How can a small protein hold on to a surface where oily and aromatic side chains lie among amides and charges of both signs? Covering nonpolar groups is generally favorable, but polar groups that lose their water need new partners. Here a 71-residue minibinder meets that problem on an antitoxin Xre/MbcA/ParS-like toxin-binding domain-containing protein from Gammaproteobacteria.

Target sequence: MSDNQAWANYAGLFLDEFDDTKENRELIDYVGDKEIAAVIKYHFRATYKNWLTSKVDALDGKTPSECLKSERGRSQLKEILMRMH

Starting binder: HLSKEEREEIKKEIEKLIEIFKKPQNILIDFVRDSGGKLKQNPLLYQIIKFIKSSIDKIIQFLEDIYEALN

Here is the predicted structure of the unmutated complex.
Amino acid sequence: MSDNQAWANYAGLFLDEFDDTKENRELIDYVGDKEIAAVIKYHFRATYKNWLTSKVDALDGKTPSECLKSERGRSQLKEILMRMH
Amino acid sequence: HLSKEEREEIKKEIEKLIEIFKKPQNILIDFVRDSGGKLKQNPLLYQIIKFIKSSIDKIIQFLEDIYEALN
Repeated sequence: MSDNQAWANYAGLFLDEFDDTKENRELIDYVGDKEIAAVIKYHFRATYKNWLTSKVDALDGKTPSECLKSERGRSQLKEILMRMH
Repeated sequence: HLSKEEREEIKKEIEKLIEIFKKPQNILIDFVRDSGGKLKQNPLLYQIIKFIKSSIDKIIQFLEDIYEALN
């Protein structure tokens, strides 16, 4: 409960500037979650497609796309996104 | 008329400015992250933070647009 609220408050910082474009709608469909899509787009901008398929050490060498396939992976992805600068 | 070398030097200074504005941006983002769910109890504070962060985002976007124009 509080972990979900923490994520919602964090992701809310990025929703207002996540425009309703065809590209962003496609990203929402791919990720399955508007909040995750908005946070990814904020951090990676034009390079987000490359990041989604790159192995990430903080994800134990998995890709973000691999993490999206399970609830544990999605939680791990949210944790990493919240710690990014 | 700016040379390629002059454009690259200006781009490096713009990169420094972007880094300066990223510090308060990161402080605001970290504050929200570290507050967890408690910001629901203070919706005015949350809106103030969103406004300030949005303003910083616009400054950084402006600097990035200048950076791109110098390519």

All structures and binding effects described here are predicted by computation, not measured in a laboratory. Each step edits the running best, initially the starting binder, and is compared with it.

## Step 1: Arg33

The binder's Arg33, in helix 1, lies against the target's Tyr10, Met82 and like-charged Arg83, and hydrogen-bonds to the Met82 backbone. What follows from changing arginine 33 to tyrosine?

Computed binding goes down. No reliable pose emerges, so it is only a guess that the rigid ring fits less well than a flexible chain.

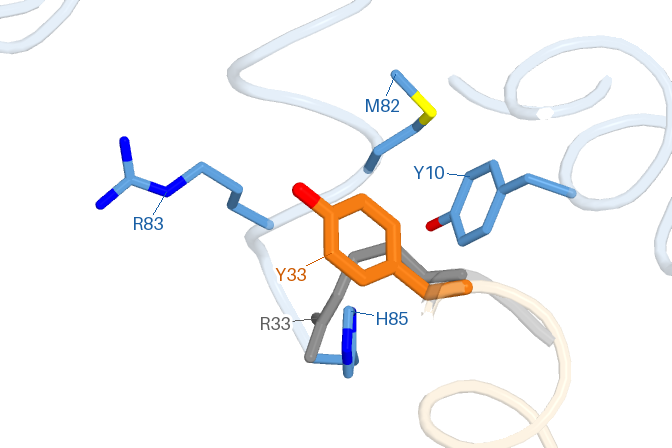
Arginine 33 to tyrosine, with the old side chain gray, the new one orange, and the target's Tyr10, Met82, Arg83 and His85 blue. Each close-up shows one of several predicted models, with close polar atoms joined by dashes; a bond that most other predictions lack is treated as absent in the text.

## Step 2: Leu39

In helix 2, the binder's Leu39 only grazes the target's Asn9. Does changing leucine 39 to tyrosine help?

The edit is predicted to be harmful. The binder's placement becomes uncertain, perhaps because the ring needs more room.

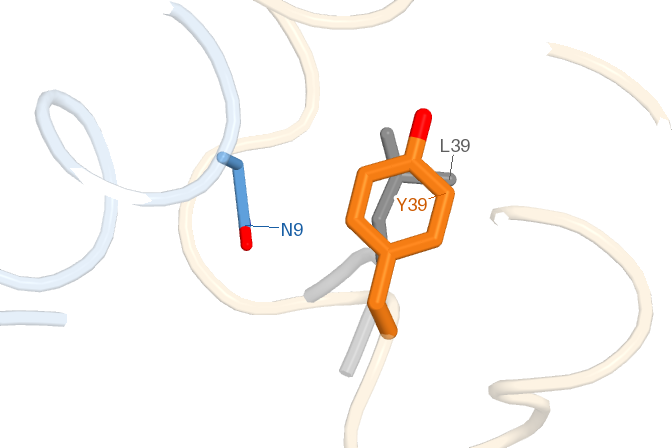
Leucine 39 to tyrosine beside the target's Asn9.

## Step 3: Asp30

The binder's Asp30, in helix 1, scarcely reaches the target's His85. What does lengthening aspartate 30 to glutamate do?

Computed binding holds steady. Glu30 and the binder's Ile29 now rest against His85, apparently to little effect, and the edit is not kept.

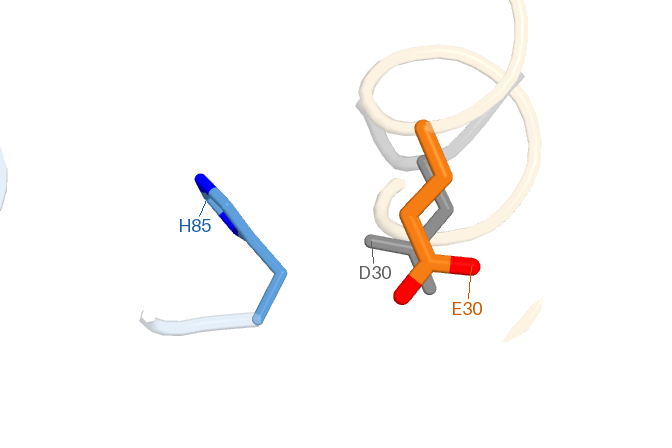
Aspartate 30 to glutamate near the target's His85.

## Step 4: Gly36

The binder's loop residue Gly36 hydrogen-bonds through its backbone to the target's Asn9. How does changing glycine 36 to phenylalanine fare?

Computed binding falls, and no dependable pose is found. The loop may need glycine's small size or backbone freedom.

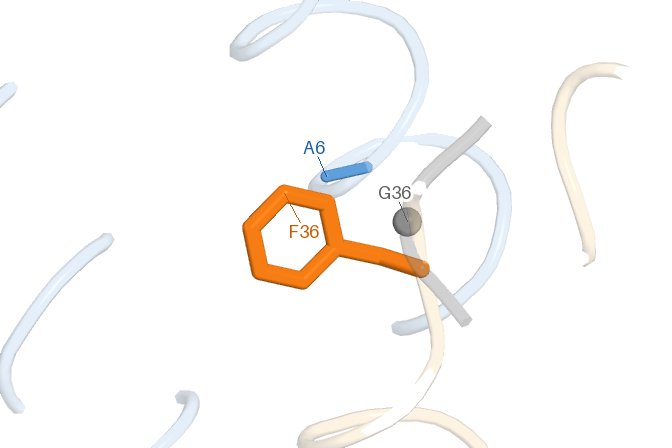
Glycine 36 to phenylalanine beside the target's Ala6.

## Step 5: Lys40

The binder's Lys40, in helix 2, leans on the target's Gln5. What comes of shortening lysine 40 to serine?

Computed binding goes up, and Ser40 enters the running best. It still touches Gln5 and now hydrogen-bonds to both Gln5 and Asn9 of the target. A short hydroxyl side chain seems well matched to these amides.

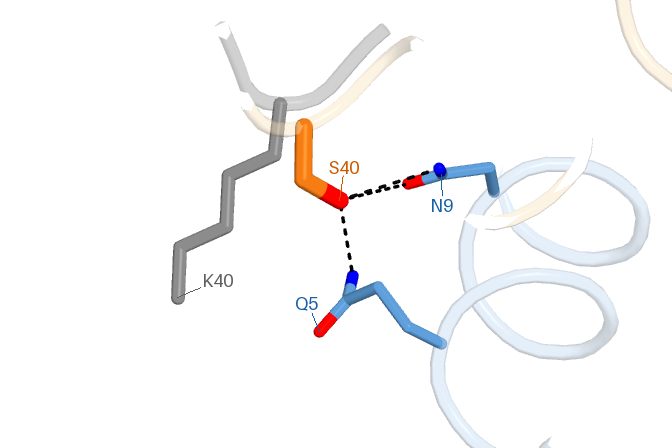
Lysine 40 to serine with the target's Gln5 and Asn9.

## Step 6: Gln25

In helix 1, the binder's Gln25 brushes the target's Tyr42. Does adding a charge, by changing glutamine 25 to glutamate, matter?

The edit is predicted to be harmless but is not kept. Glu25 makes equally faint contact, so its charge probably stays in water.

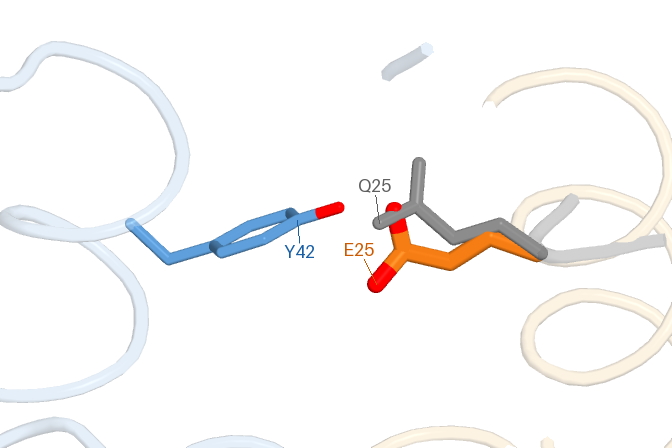
Glutamine 25 to glutamate near the target's Tyr42.

## Step 7: Leu39

What about leucine 39 to phenylalanine, which puts a ring with no hydroxyl where the binder skims the target's Asn9?

Computed binding goes down. Phe39 hardly meets Asn9, and the binder's Ser40 loses its hydrogen bond to that residue. Since both rings fare poorly, aromatic bulk is the likely problem.

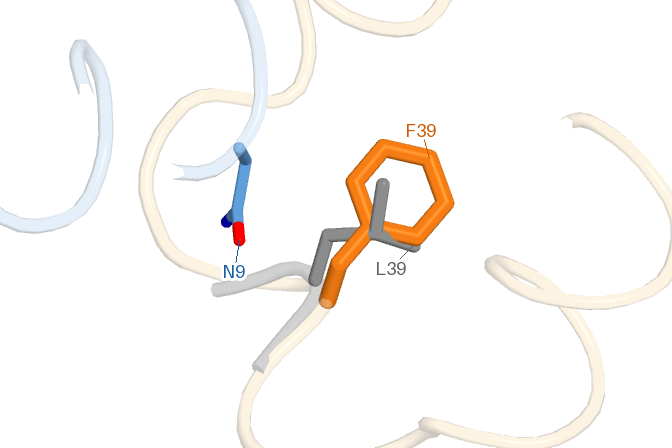
Leucine 39 to phenylalanine beside the target's Asn9.

## Step 8: Lys22 and Asp30

In the binder's helix 1, Lys22 has no lasting target contact and Asp30 grazes the target's His85. What happens on changing lysine 22 to tyrosine and aspartate 30 to phenylalanine?

Computed binding is about the same, and neither edit stays. Tyr22 finds no steady partner. Phe30 settles against His85, but the binder's Ile29 leaves the target's Tyr42, possibly offsetting any gain.

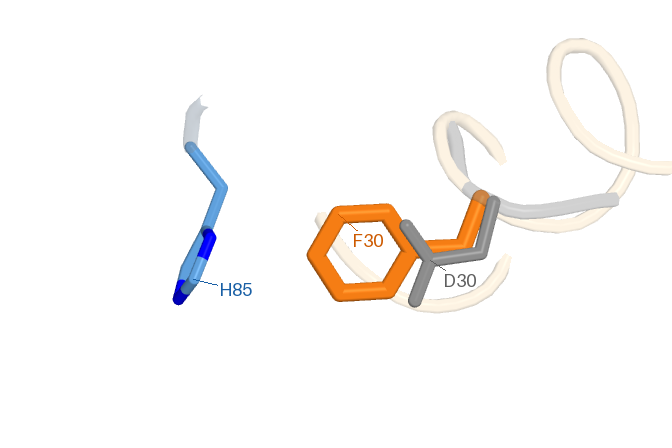
Aspartate 30 to phenylalanine with the target's His85.

## Step 9: Ser40

The binder's Ser40 hydrogen-bonds to the target's Gln5 and Asn9. What is the effect of changing serine 40 to leucine?

Computed binding drops sharply, leaving no trustworthy pose. Leucine's side chain cannot form those bonds, and its branched bulk may crowd amides that a flexible lysine can bend around.

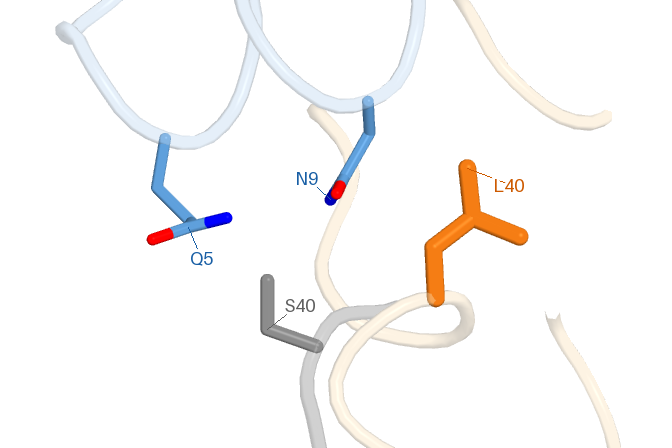
Serine 40 to leucine, laid onto the earlier design's pose, with the target's Gln5 and Asn9.

## Step 10: Asp30 and Asp57

The binder's Asp30 skims the target's His85, while its Asp57, in helix 3, touches the target's like-charged Glu17. Do aspartate 30 to histidine and aspartate 57 to asparagine make a difference?

Together they are predicted to be harmless, and neither is kept. His30 remains marginal, while Asn57 hydrogen-bonds to Glu17. The contacts do not explain why removing the repulsion brings no gain.

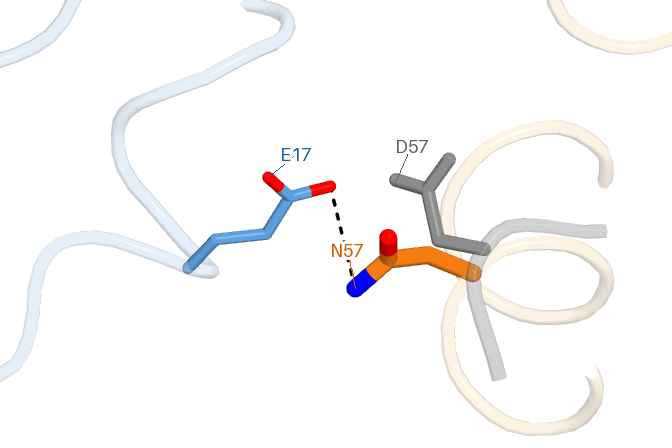
Aspartate 57 to asparagine beside the target's Glu17.

## Step 11: Val32

The binder's Val32, in helix 1, nestles against the target's Asn9 and Leu13. What does one more carbon do, in changing valine 32 to isoleucine?

Computed binding goes down steeply. Ile32 touches the same residues, so the contacts offer no explanation, though space may be tight.

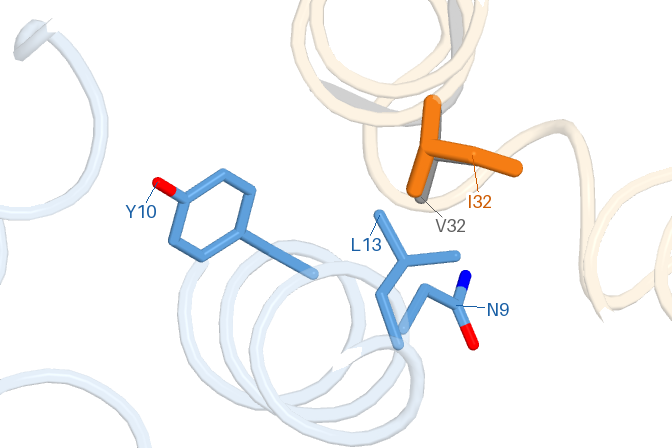
Valine 32 to isoleucine among the target's Asn9, Tyr10 and Leu13.

## Step 12: Val32

How does valine 32 to lysine fare, placing a flexible, charged chain where the binder meets the target's Asn9 and Leu13?

It is predicted to be very harmful, and the binder cannot be placed reliably. Extra length and a partly buried charge are plausible causes.

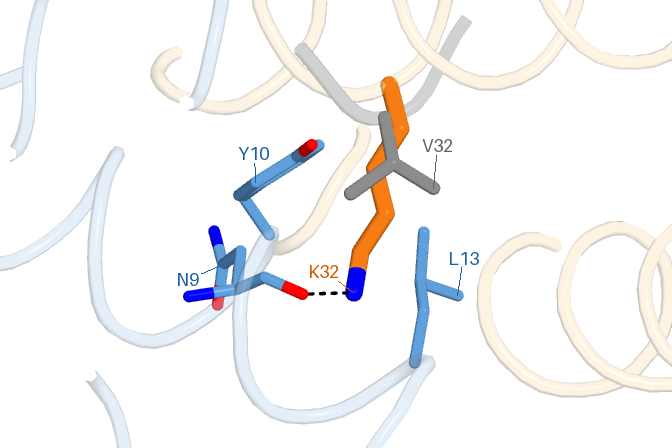
Valine 32 to lysine with the target's Asn9, Tyr10 and Leu13.

## Step 13: Lys50 and Lys53

In helix 3, the binder's Lys50 brushes the target's Gly12 and Leu13. Its Lys53 lies on the target's Leu13 and Phe14 and hydrogen-bonds to the Leu13 backbone. What follows from lysine 50 to isoleucine with lysine 53 to phenylalanine?

The pair is predicted to be helpful, and both join the running best. Ile50 only skims the target's Gly12 and Asp16, while Phe53 meets its Leu13, Phe14 and Tyr42. The binder's Asp57 also gains a salt bridge to the target's Arg45. Better cover of the nonpolar patch is a likely reason, though this step cannot separate the edits.

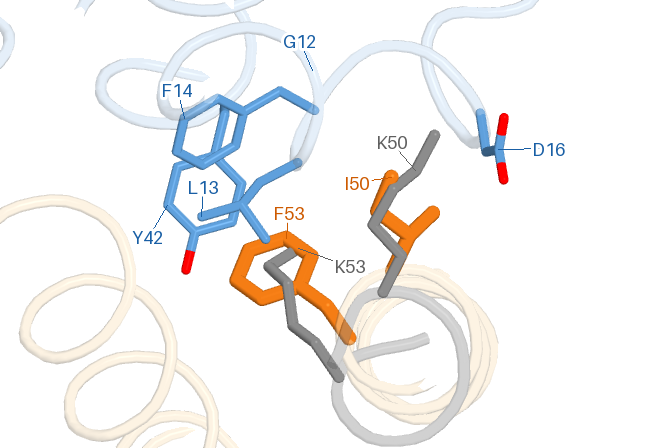
Lysine 50 to isoleucine and lysine 53 to phenylalanine with the target's Gly12, Leu13, Phe14, Asp16 and Tyr42.

## Step 14: Asp57

The binder's Asp57 now pairs with the target's Arg45 but still abuts the acidic Glu17. Which way does changing aspartate 57 to glutamine tip the balance?

Computed binding rises, and Gln57 is carried forward. It rests on the target's Glu17 and Tyr42, while the binder's Gln61 hydrogen-bonds to Arg45. Losing the repulsion probably helps. Reach may matter too, since asparagine brings no gain in step 10, albeit in a different setting.

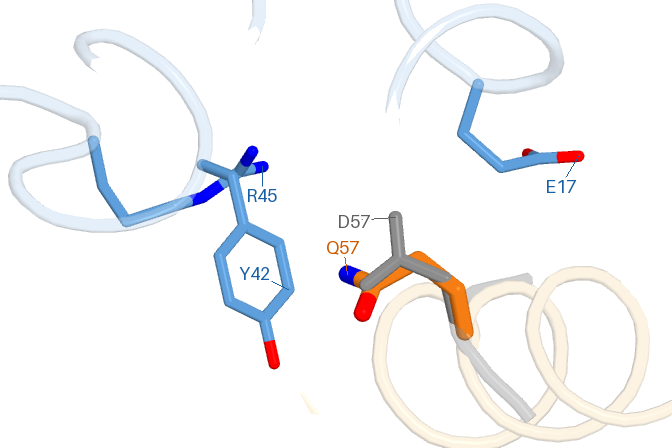
Aspartate 57 to glutamine with the target's Glu17, Tyr42 and Arg45.

## Step 15: Val32

What does valine 32 to asparagine do, setting a binder amide against the target's Asn9 and Leu13?

Computed binding stays level, and valine remains. Asn32 keeps the Leu13 contact and hydrogen-bonds with Asn9, while the binder's Arg33 loses packing against the target's Met82 and Arg83. Asparagine is close to valine in size, which suggests that size matters more here than polarity.

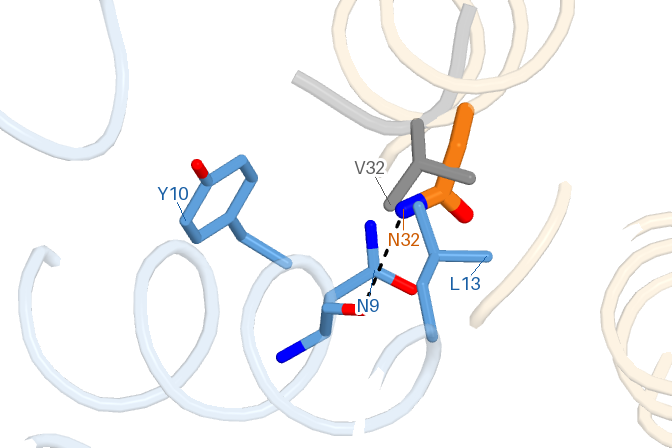
Valine 32 to asparagine among the target's Asn9, Tyr10 and Leu13.

## Step 16: Gly37

The binder's Gly37, in helix 2, lightly touches the target's Ser2, Gln5, Ala6 and Asn9. What comes of changing glycine 37 to asparagine?

The edit is predicted to be harmless and is not kept. Asn37 meets the target's Met1, at a chain end that may be too mobile to offer much.

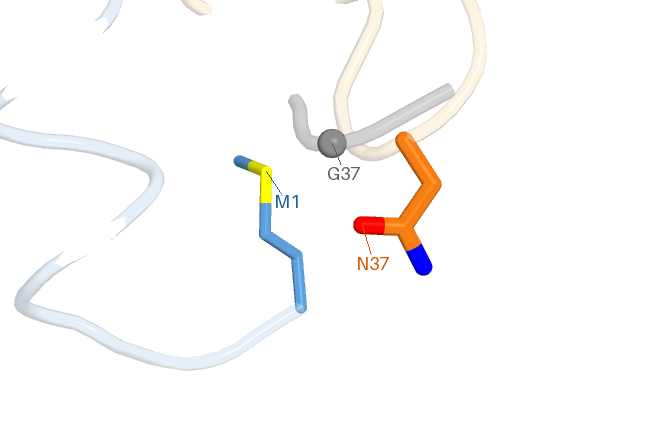
Glycine 37 to asparagine near the target's Met1, with the old binder laid onto the new pose.

## Step 17: Arg33

The binder's Arg33 hydrogen-bonds to the target's Met82 backbone and lies against Met82 and the positive Arg83. Does reversing the charge, arginine 33 to glutamate, matter?

Computed binding hardly moves, so arginine stays. Glu33 touches the target's Tyr10 and Met82, and the binder's Asp30 hydrogen-bonds to the target's His85. These contacts may make up for the lost bond.

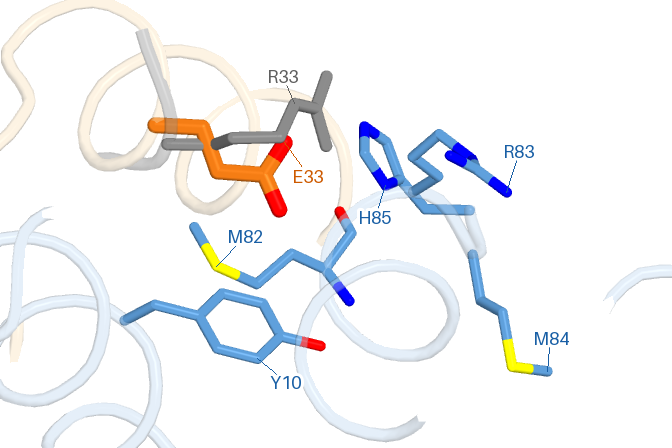
Arginine 33 to glutamate with the target's Tyr10, Met82, Arg83 and His85.

## Step 18: Val32 and Arg33

The binder's Val32 meets the target's Asn9 and Leu13, and its Arg33 meets the target's Met82 and Arg83. How do valine 32 to leucine and arginine 33 to leucine fare together?

Computed binding falls a long way. Both leucines reach the target's Tyr10, but the binder's Ile29 loses the target's Leu13, Phe14 and Tyr42. Extra bulk at position 32 may displace the helix, although either edit could be responsible.

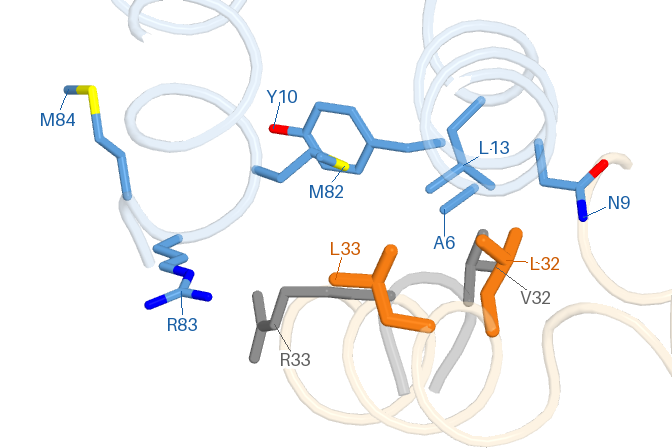
Valine 32 to leucine and arginine 33 to leucine with the target's Asn9, Tyr10, Leu13, Met82 and Arg83.

## Step 19: Phe53

The binder's Phe53 covers the target's Leu13, Phe14 and Tyr42. What happens on returning phenylalanine 53 to lysine while Ile50 stays?

Computed binding goes down. Lys53 hydrogen-bonds to the Leu13 backbone and forms a salt bridge with the target's Glu17, but packs against only Phe14. The binder's Gly36 and Gln61 also lose hydrogen bonds. This isolates a contribution from Phe53, whose nonpolar cover seems worth more than lysine's polar bonds.

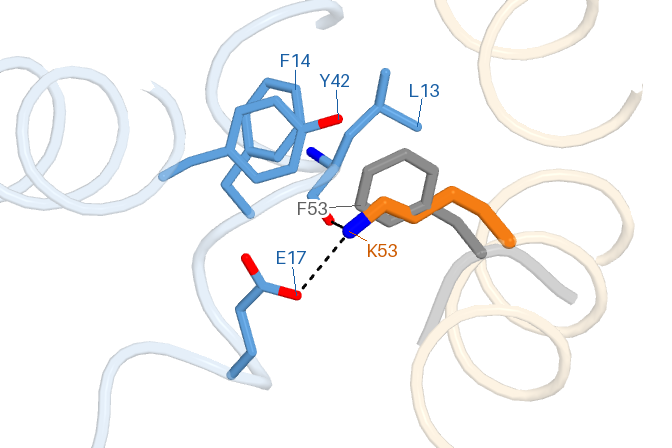
Phenylalanine 53 to lysine with the target's Leu13, Phe14, Glu17 and Tyr42.

## What the predictions favor

The overall best design comes from step 14, with computed binding far above the start. It carries lysine 40 to serine, lysine 50 to isoleucine, lysine 53 to phenylalanine and aspartate 57 to glutamine.

Final binder: HLSKEEREEIKKEIEKLIEIFKKPQNILIDFVRDSGGKLSQNPLLYQIIIFIFSSIQKIIQFLEDIYEALN

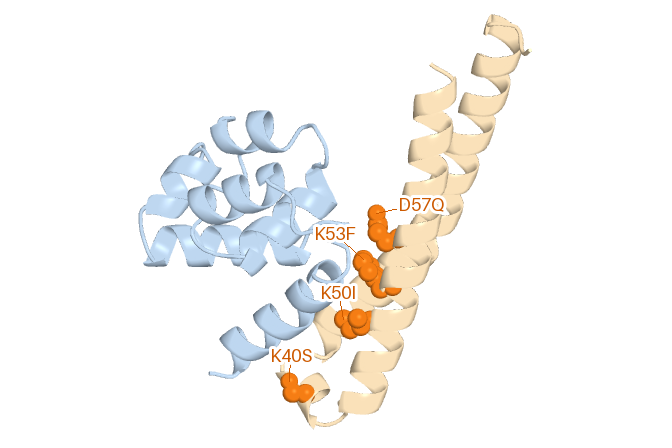
The final complex, with the target pale blue, the binder pale orange and side chains that differ from the start as orange spheres.

The predictions favor a nonpolar center, with the binder's Ile29 and an aromatic ring at position 53 covering the target's Leu13, Phe14 and Tyr42. In the final model Ile50 also rests on Leu13, though its own contribution is untested.

Around that center they favor matched polar groups. The target's Asn9 hydrogen-bonds with the binder's Gly36 backbone, Tyr46 and the small hydroxyl of Ser40. Neutral glutamine at binder position 57 suits the target's Glu17, which pairs with the binder's Lys58, while the binder's Gln61 and Glu64 engage the target's Arg45.

Binder positions 22, 25, 30 and 37 appear indifferent to the edits tried, and position 33 accepts a flexible side chain of either charge. The predictions argue against aromatic rings at 33, 36 and 39, leucine at 40, lysine at 53, and side chains larger than valine or asparagine at 32.